User: What is the target?

Expert: It is a 2OG-Fe(II) oxygenase from Dolichospermum, possibly just one domain of the protein.

User: Here are the sequences, with a 63-residue minibinder as the starting design.

Target: MLKKLSVEVGKVIQKFPYFKPYLNFALLPNCNTFYLNPLLLKAGSRVDLHIDRSLRSYCKTVEPPAFVSVLYVRVPEDMQGGELVLKSQKRQVGQIKPQTNCLIYFQGDLTHSVNAVTTVGNRLSLVCEQYSLSEDELEEIPQFTLKSRANQGNGKKQRK

Starting binder: MIRIRDFPYKFKGGEKDSLEKLEESIEELIEELRRERERDEGYRRRRDDDAKYEQFEVVFIVV

Here is the predicted structure of the unmutated complex.
């Protein structure tokens, strides 16, 4: 299932071997570029309406991903809120209540939001933007990068 | 289009709690990334960042 991976991704899997079965199961075979984002939501958090298009930081012509997948890794049993709301052209076309061990896929051009979480515990998910990039686009994307970021909604110093 | 699947790690067999192990691996990776950021940027002062969520960037190409 897994295609050939970079040496750097191989080192992460060697250290954290339980990522490998996730990658084998969740990555779509017709996509060639993946932006993986572990997302930890605390009580009171929400995510405003947006389209995931994170690779535009490297290549401005990148279209939205073909698909976005979300694996709900930890959802407290008594969690309220945190629903994923999907919209197309301002119309709600879906709403997903998070459930532990649920993997969902949605078309990457859907605008979506996450309702506020009211649980004391934390919700953990793996979000993956799955792209089919052209060869020219692939030349602009790093073959591997690994970064830690705190997201405050906007850049303080720079606008995005 | 929306598709929903159960992740096979919930399934029994030899590793009934494999999702729990994946969860632990994600938390360890997050912590390693925090330590690497601190080493690369030096030790910052205290912060009371009130970030309500954390995200990480892992970009890779399957060749």
């Amino acid at each position: 299932m897994l295609k050939k991976l970079s040496v750097e991704v191989g080192k992460v899997i060697q250290k954290f071997p339980y990522f490998k079965p996730y990658l084998n199961f969740a990555l779509l075979p017709n996509c060639n570029t993946f932006y993986l984002n572990p997302l930890l939501l605390k009580a009171g958090s929400r995510v405003d309406l947006h389209i995931d298009r994170s690779l535009r930081s490297y290549c401005k012509t990148v279209e939205p991903p073909a698909f976005v997948s979300v694996l709900y890794v930890r959802v407290p049993e008594d969690m309220q809120g945190g629903e994923l709301v999907l919209k197309s052209q301002k119309r709600q076309v879906g709403q997903i209540k998070p459930q532990t061990n649920c993997l969902i896929y949605f078309q990457g051009d859907l605008t979506h939001s996450v309702n506020a979480v009211t649980t004391v515990g934390n919700r953990l998910s793996l979000v993956c933007e799955q792209y089919s990039l052209s060869e020219d686009e692939l030349e602009e994307i790093p073959q591997f990068t690994l970064k830690s970021r705190a997201n405050q909604g906007n850049g303080k110093k720079q606008r995005k | 289009m929306i598709r929903i699947r159960d992740f096979p790690y919930k399934f029994k067999g030899g590793e009934k709690d494999s999702l729990e192990k994946l969860e632990e691996s994600i938390e360890e990776l997050i912590e390693e990334l925090r330590r690497e950021r601190e080493r690369d940027e030096g030790y910052r002062r205290r912060r009371d960042d009130d970030a309500k969520y954390e995200q990480f960037e892992v970009v890779f190409i399957v060749v």

Where does the binder sit?

Expert: Its first strand pairs with the target strand around Leu103 and Tyr105, and its second runs between the target segments around Leu36 and Lys147. Its first helix lies across the target's Phe16, Phe19 and Val73. All structures and outcomes here are computed by a model, plausible but never measured.

User: Binder Phe7, in the loop after the first strand, touches target Tyr22, Phe25, Leu71 and Asn101. Is Phe7 to Tyr a help, a hindrance or neither?

Expert: A large predicted help. The ring keeps those contacts and adds a hydrogen bond to the target's Tyr22 backbone, while binder Phe11 settles against target Pro21 and Phe25. The hydroxyl probably anchors a ring that already fits. This mutant becomes the baseline.

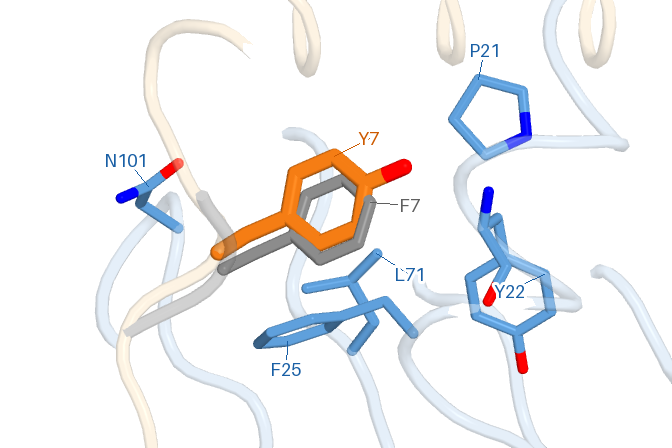
Phe7 to Tyr beside target Tyr22, Phe25, Leu71 and Asn101, with the old side chain gray, the new one orange and target residues blue. Here and below, any dashes link polar atoms that lie close in one sampled model; the description keeps to bonds found in a majority of the models.

User: Characterise Ser25 to Asn with Ile61 to Asn. The serine, in the first helix, meets target Phe16, Tyr18 and Phe19; the isoleucine, in the second strand, meets target Leu138, Ile141 and Gln143.

Expert: Impaired binding is predicted. Asn25 touches only target Tyr18 and loses the serine's hydrogen bond to it. Asn61 gives up target Leu138, Ile141 and backbone pairing with Gln143, gaining Thr33 and Ser6. Either loss could be responsible, and the baseline stays.

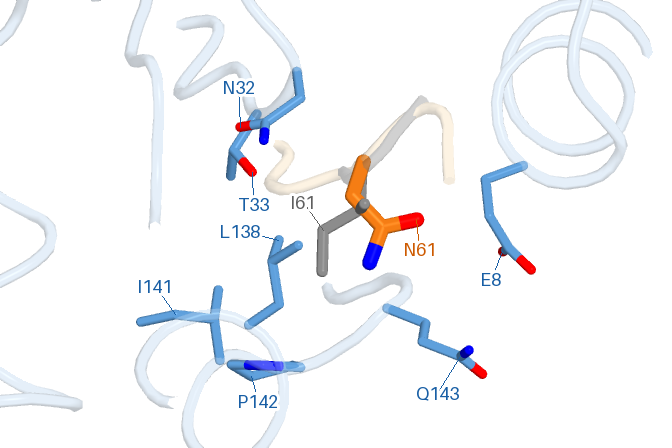
Ile61 to Asn, with target Thr33, Leu138, Ile141 and Gln143.

User: What would you expect from Arg5 to Phe with Glu23 to His? Arg5, in the first strand, contacts target Phe25 and Tyr105, and helical Glu23 forms a salt bridge with target Arg74.

Expert: Probably no real change. Phe5 keeps target Tyr105 but loses Phe25, and His23 touches target Val73, Arg74 and Leu124. Both binder salt bridges to Arg74, from positions 23 and 27, disappear, so they may be dispensable or offset by new packing. Neither substitution is kept.

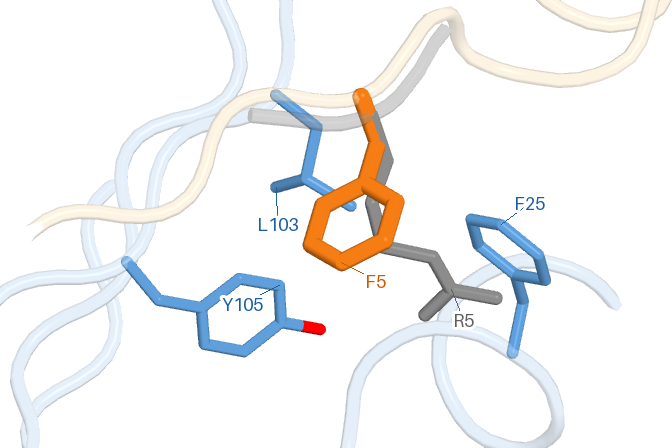
Arg5 to Phe, with target Phe25, Leu103 and Tyr105.

User: How would binding shift with Ile26 to Tyr, Glu54 to Asp and Gln55 to Glu? Helical Ile26 sits among target Phe19, Val73, Leu124 and Leu126. In the second strand, Glu54 pairs with the target's Leu40 backbone and Gln55 hydrogen-bonds to target Asn37.

Expert: It would likely weaken greatly. Tyr26 trades target Val73 and Leu126 for Pro38, Asp54 loses its pairing, and Glu55 leaves target Asn37 for Arg149 and Lys157. Tyrosine may be too bulky for that hydrophobic patch, though the three effects cannot be separated. The baseline holds.

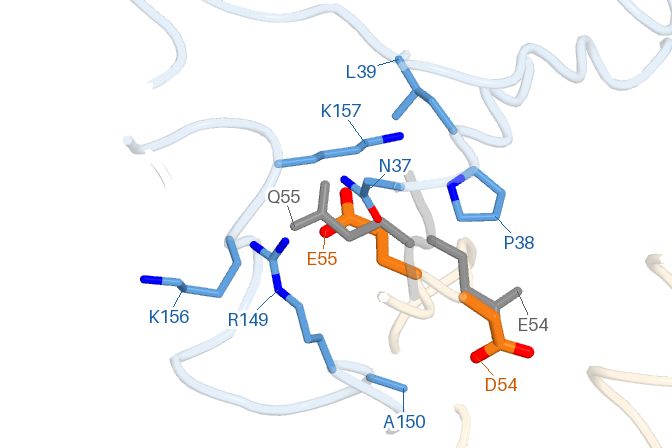
Gln55 to Glu and Glu54 to Asp, with target Asn37, Pro38, Arg149 and Lys157.

User: Rate Glu28 to Asn with Leu29 to Glu, both in the first helix. Each old residue touches target Phe16, and the leucine also reaches target Phe19 and Leu146.

Expert: The pair is predicted to hurt and is dropped. Asn28 has no lasting contact. Glu29 gains a salt bridge with target Lys15 but loses Phe19 and Leu146, and an exposed charge pair probably repays little of that hydrophobic packing.

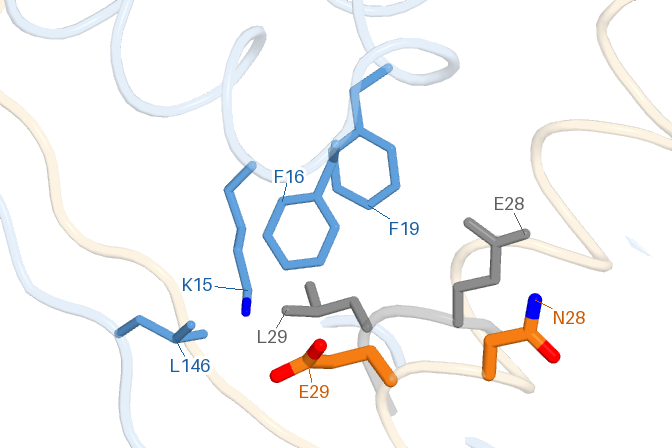
Leu29 to Glu and Glu28 to Asn, with target Lys15, Phe16, Phe19 and Leu146.

User: What is your verdict on Gln55 to Glu with Ile61 to Gln? Gln55 bonds to target Asn37, and Ile61 rests against target Leu138, Ile141 and Gln143.

Expert: A predicted help. Glu55 forms a salt bridge with target Arg149 and a hydrogen bond to Asn151. Gln61 keeps the strand pairing and hydrogen-bonds to the backbone of target Leu138, Ile141 and Pro142, which the shorter asparagine perhaps could not reach. Neither substitution can take sole credit, and both enter the baseline.

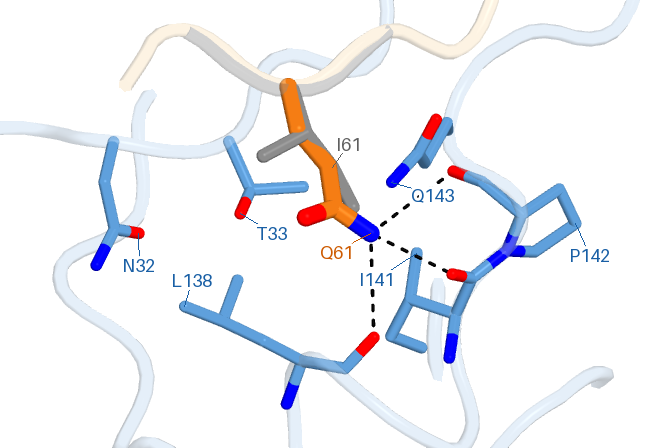
Ile61 to Gln, with target Leu138, Ile141, Pro142 and Gln143.

User: Characterise Arg5 to Thr, Tyr53 to Lys and Val59 to Leu together. Arg5 touches target Phe25 and Tyr105. In the second strand, Tyr53 lies along the target's tail around Asn151, and Val59 meets target Tyr35 and Leu55.

Expert: Improved binding is predicted. Thr5 rests on target Leu103, and Lys53 lies against target Leu39 and Leu41. Leu59 keeps the valine's partners and adds target Tyr58, Ile141, Pro142 and Thr145. Fuller packing there is a plausible cause, though not an isolated one. All three join the baseline.

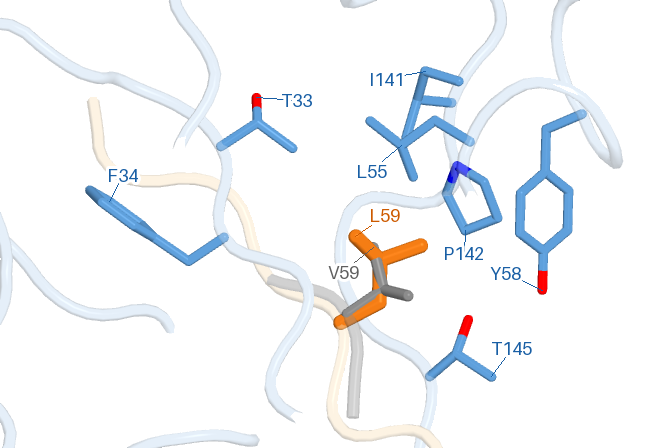
Val59 to Leu, with target Leu55, Tyr58, Ile141, Pro142 and Thr145.

User: What should Tyr43 to Thr with Phe60 to Thr do? Tyr43 is a loop residue with no regular target contact, while Phe60, in the second strand, touches target Val9, Leu27 and Phe34.

Expert: Probably weaken binding. Thr43 stays clear of the target. Thr60 keeps its backbone pairing, but its side chain packs only against target Val9, likely leaving the hydrophobic pocket underfilled. The baseline stays.

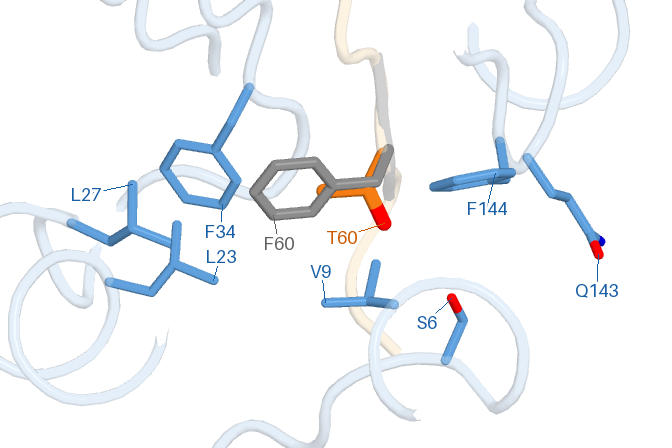
Phe60 to Thr, with target Val9, Leu27 and Phe34.

User: Arg47, in the second helix, has no persistent target contact. How would binding shift with Arg47 to Asp?

Expert: It would probably not shift. Asp47 finds no partner either, which likely explains why reversing the charge matters so little. It is not kept.

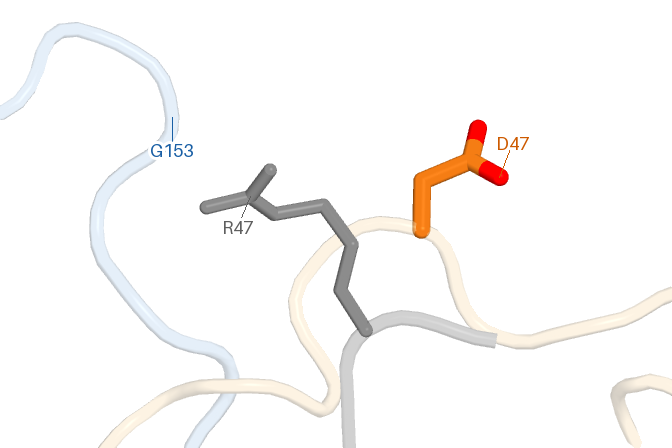
Arg47 to Asp, with target Gly153.

User: Rate Leu19 to Ile. This first-helix leucine touches target Leu71, Val73 and Asn101.

Expert: Neutral, by prediction. Isoleucine keeps those partners and adds target Thr100, so either hydrophobic shape seems to fit. The baseline keeps leucine.

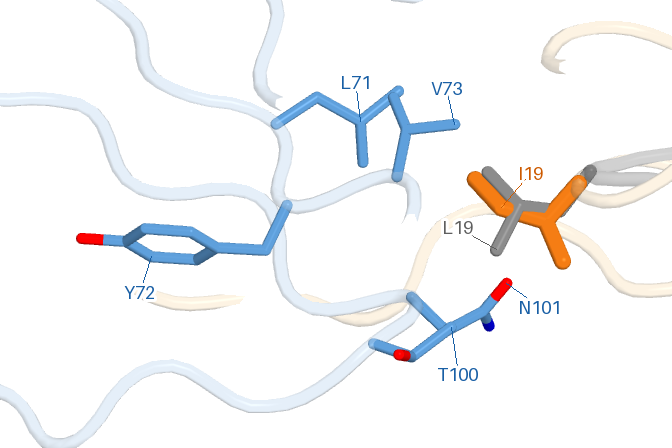
Leu19 to Ile, with target Leu71, Val73, Thr100 and Asn101.

User: Is Ile26 to Val with Ala51 to Leu a help or a hindrance? Ile26 meets target Phe19, Val73, Leu124 and Leu126, and Ala51, in a loop, just grazes target Lys42.

Expert: Neither, in the model. Val26 loses only target Val73, and Leu51 merely brushes target Lys42 and Asn151. Most of the hydrophobic packing survives, which may be enough. Neither is adopted.

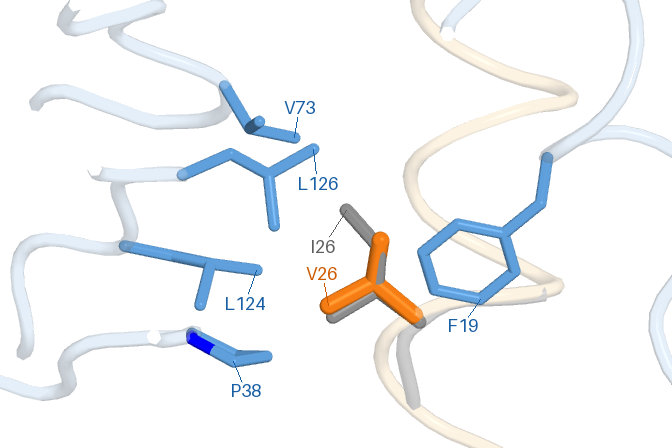
Ile26 to Val, with target Phe19, Val73, Leu124 and Leu126.

User: Characterise Ala51 to Leu alone, starting from that same faint contact with target Lys42.

Expert: Unchanged binding is predicted. The leucine only skims target Asn154 and apparently has no pocket to fill, so alanine stays.

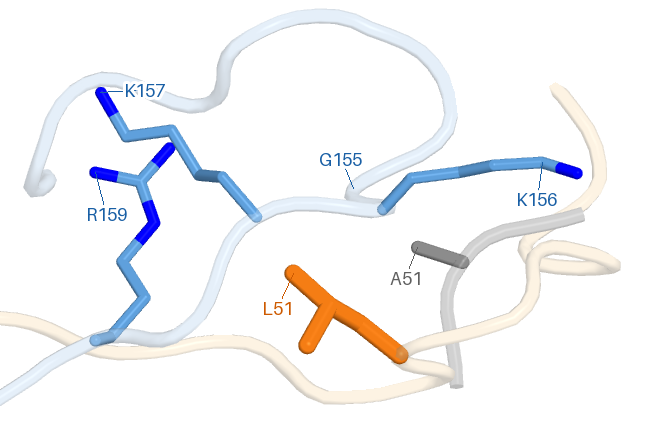
Ala51 to Leu, with the old binder laid onto the new pose, near target Gly155, Lys156, Lys157 and Arg159.

User: What do you expect from Arg3 to Ile with Ile26 to Val? Arg3, in the first strand, both pairs with and leans on target Tyr105, and Ile26 sits in its patch beside target Val73.

Expert: Probably nothing. Ile3 loses the side-chain contact but keeps the backbone pairing, which may be what counts there. Val26 again gives up only target Val73. The baseline is unchanged.

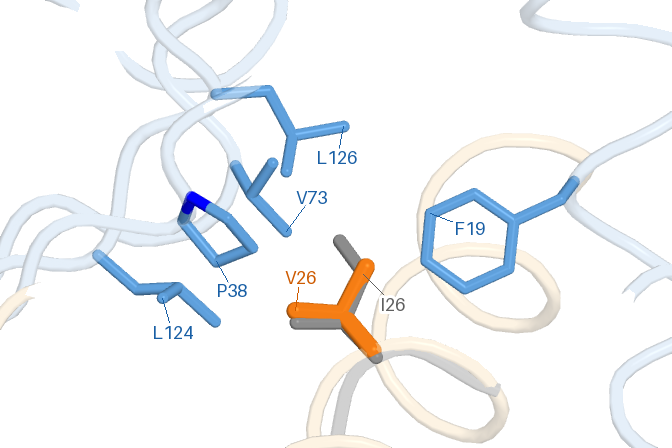
Ile26 to Val, with target Phe19, Pro38, Val73, Leu124 and Leu126.

User: How would binding shift with Gln61 to Pro? The glutamine hydrogen-bonds to the backbone of target Leu138, Ile141 and Pro142 and pairs with target Gln143.

Expert: It would likely weaken. Pro61 touches target Ile141 and Gln143, but all those hydrogen bonds vanish. Proline has neither a backbone NH nor a side-chain amide to donate them, which probably explains the loss. Glutamine stays.

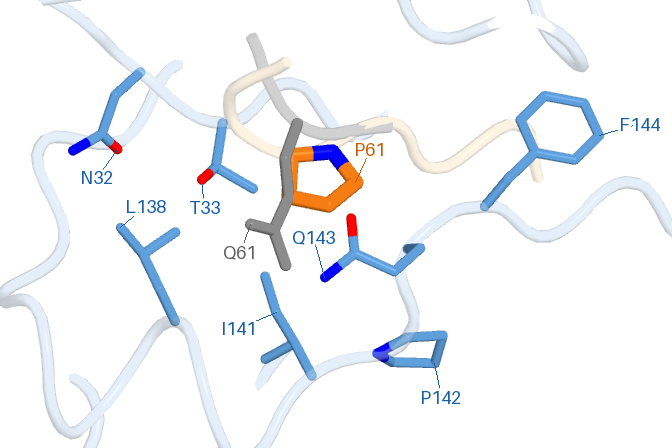
Gln61 to Pro, with target Leu138, Ile141, Pro142 and Gln143.

User: Rate Ile2 to Val with Arg34 to Phe. Ile2, in the first strand, touches target Leu86 and Val93, while helical Arg34 only brushes target Leu40 and Ser148.

Expert: The model says it hurts badly, so it is dropped. Val2 makes only glancing contacts, and the new phenylalanine holds none. Binder Ile26 and Ile30 also lose packing. A looser first strand or a displaced helix could each contribute.

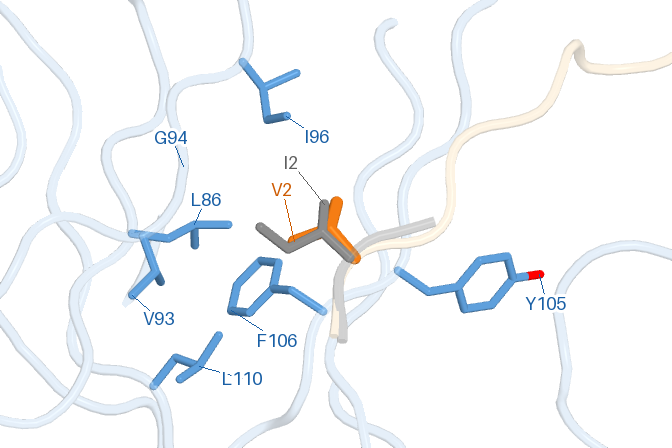
Ile2 to Val, with target Leu86, Val93, Ile96 and Phe106.

User: What is your verdict on Asp6 to Asn, Arg35 to Glu and Val63 to Asp? Asp6, in the first strand, grazes target Phe25 and Asn101, helical Arg35 has no stable contact, and terminal Val63 grazes target Lys3 and Lys4.

Expert: A large predicted hindrance. Asn6 and Glu35 hold no contacts, and Asp63 grazes the same lysines. A few contacts shift elsewhere, but they do not explain so large a drop. The baseline stands.

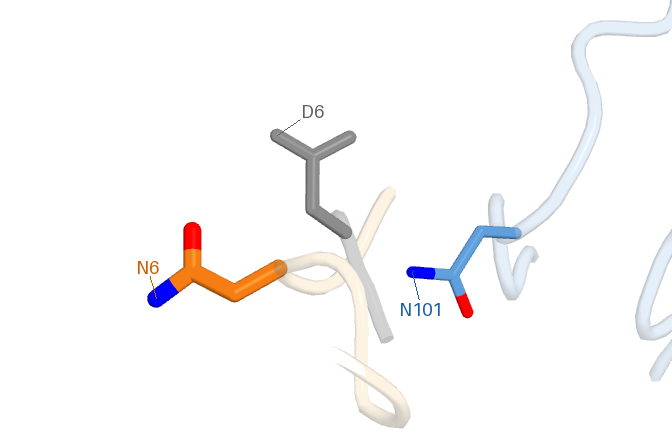
Asp6 to Asn, with target Asn101.

User: Characterise Leu29 to Ile with Asp49 to Glu. Leu29 touches target Phe16, Phe19 and Leu146, whereas Asp49, in the second helix, has no steady partner.

Expert: Impaired binding is predicted. Glu49 stays unengaged, and Ile29 keeps both target phenylalanines but misses Leu146. The glutamate at position 29 missed it too, suggesting that leucine's reach matters, though neither substitution came alone. Both old residues stay.

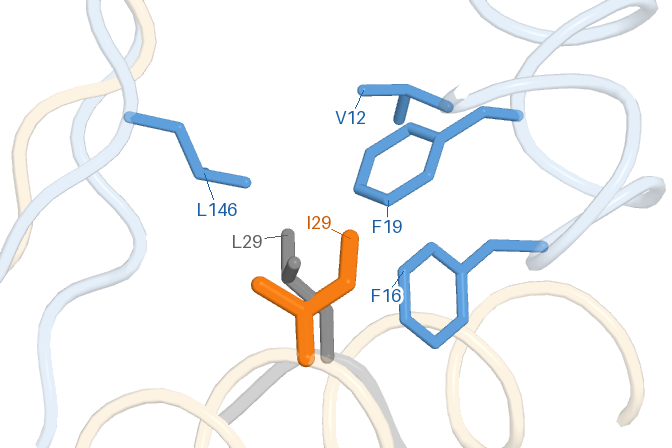
Leu29 to Ile, with target Phe16, Phe19 and Leu146.

User: What would Phe11 to Arg, Phe60 to Met and Val62 to Gln do? Phe11, in a loop, lies on target Pro21 and Phe25. In the second strand, Phe60 meets target Val9, Leu27 and Phe34, and Val62 also touches that phenylalanine.

Expert: Probably weaken binding sharply. Arg11 loses both contacts, Met60 trades target Leu27 and Phe34 for Leu23 and Phe144, and Gln62 turns toward target Met1, Leu5 and Asn32. Losing two aromatic rings and the packing on target Phe34 is a likely cause. None is kept.

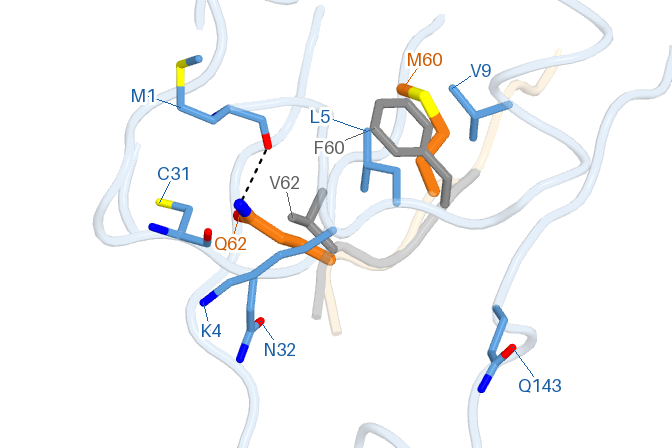
Phe60 to Met and Val62 to Gln, with target Met1, Leu5, Val9 and Asn32.

User: How would binding shift with Glu15 to Leu, Ile30 to Val and Leu59 to Met? Glu15, in a loop, hydrogen-bonds to target Tyr18, helical Ile30 touches target Pro38 and Leu40, and Leu59 fills the pocket lined by target Tyr35, Tyr58 and Thr145.

Expert: It would likely weaken greatly. Leu15 lets go of target Tyr18, Val30 loses target Leu40, and Met59 keeps most partners but no longer packs against target Thr145. Binder Ser25 also loses its hydrogen bond to Tyr18, so a loosened hold on that residue may contribute. The baseline stays.

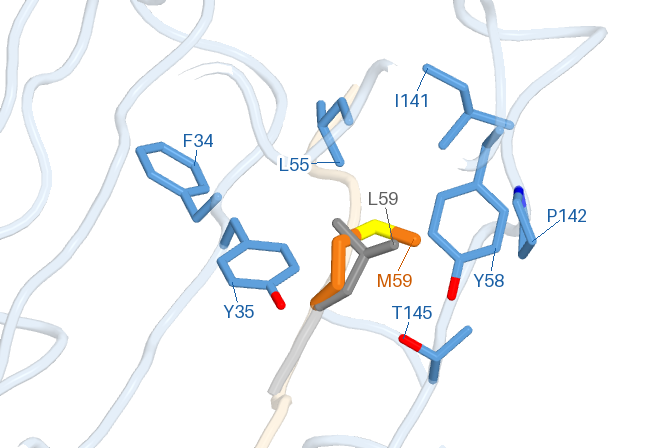
Leu59 to Met, with target Tyr35, Leu55, Tyr58 and Thr145.

User: Which design is best overall?

Expert: The baseline carrying Phe7 to Tyr, Gln55 to Glu, Ile61 to Gln, Arg5 to Thr, Tyr53 to Lys and Val59 to Leu. It is predicted to bind far better than the start, with a confidently modelled interface.

Final binder: MIRITDYPYKFKGGEKDSLEKLEESIEELIEELRRERERDEGYRRRRDDDAKKEEFEVLFQVV

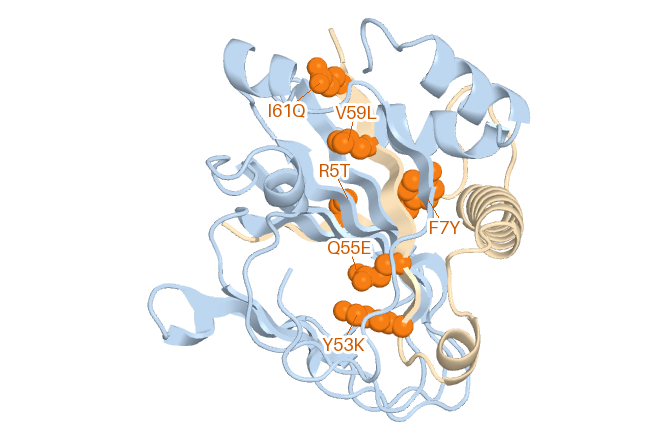
The whole final complex, with the target pale blue, the binder pale orange and side chains that differ from the start as orange spheres.

User: What does this target want from a binder?

Expert: The predictions favor two backbone-paired strands with a hydrophobic helix face between them. The clearest single preference is tyrosine at binder position 7, packing among aromatic residues while bonding to the target's Tyr22 backbone. Glutamine at 61 is favored over proline, apparently for its hydrogen bonds around target Ile141.

The other preferences come from combined substitutions and are less certain. On the binder's strands, they are isoleucine at 2, leucine at 59, phenylalanine at 60 and a glutamate at 55 facing target Arg149. On its helix, they are a medium aliphatic side chain at 19 and 26 and leucine at 29, reaching target Leu146. Binder Phe11 on target Pro21 and Phe25, and Glu15 and Ser25 by target Tyr18, also look worth keeping.

The predictions argue against proline at 61, tyrosine at 26, and small or polar replacements at 29 and 60. Binder positions 47 and 51 tolerate the substitutions tried, but sparse contact is no guarantee of freedom, since changing 6, 35 and 63 together brings a large predicted loss.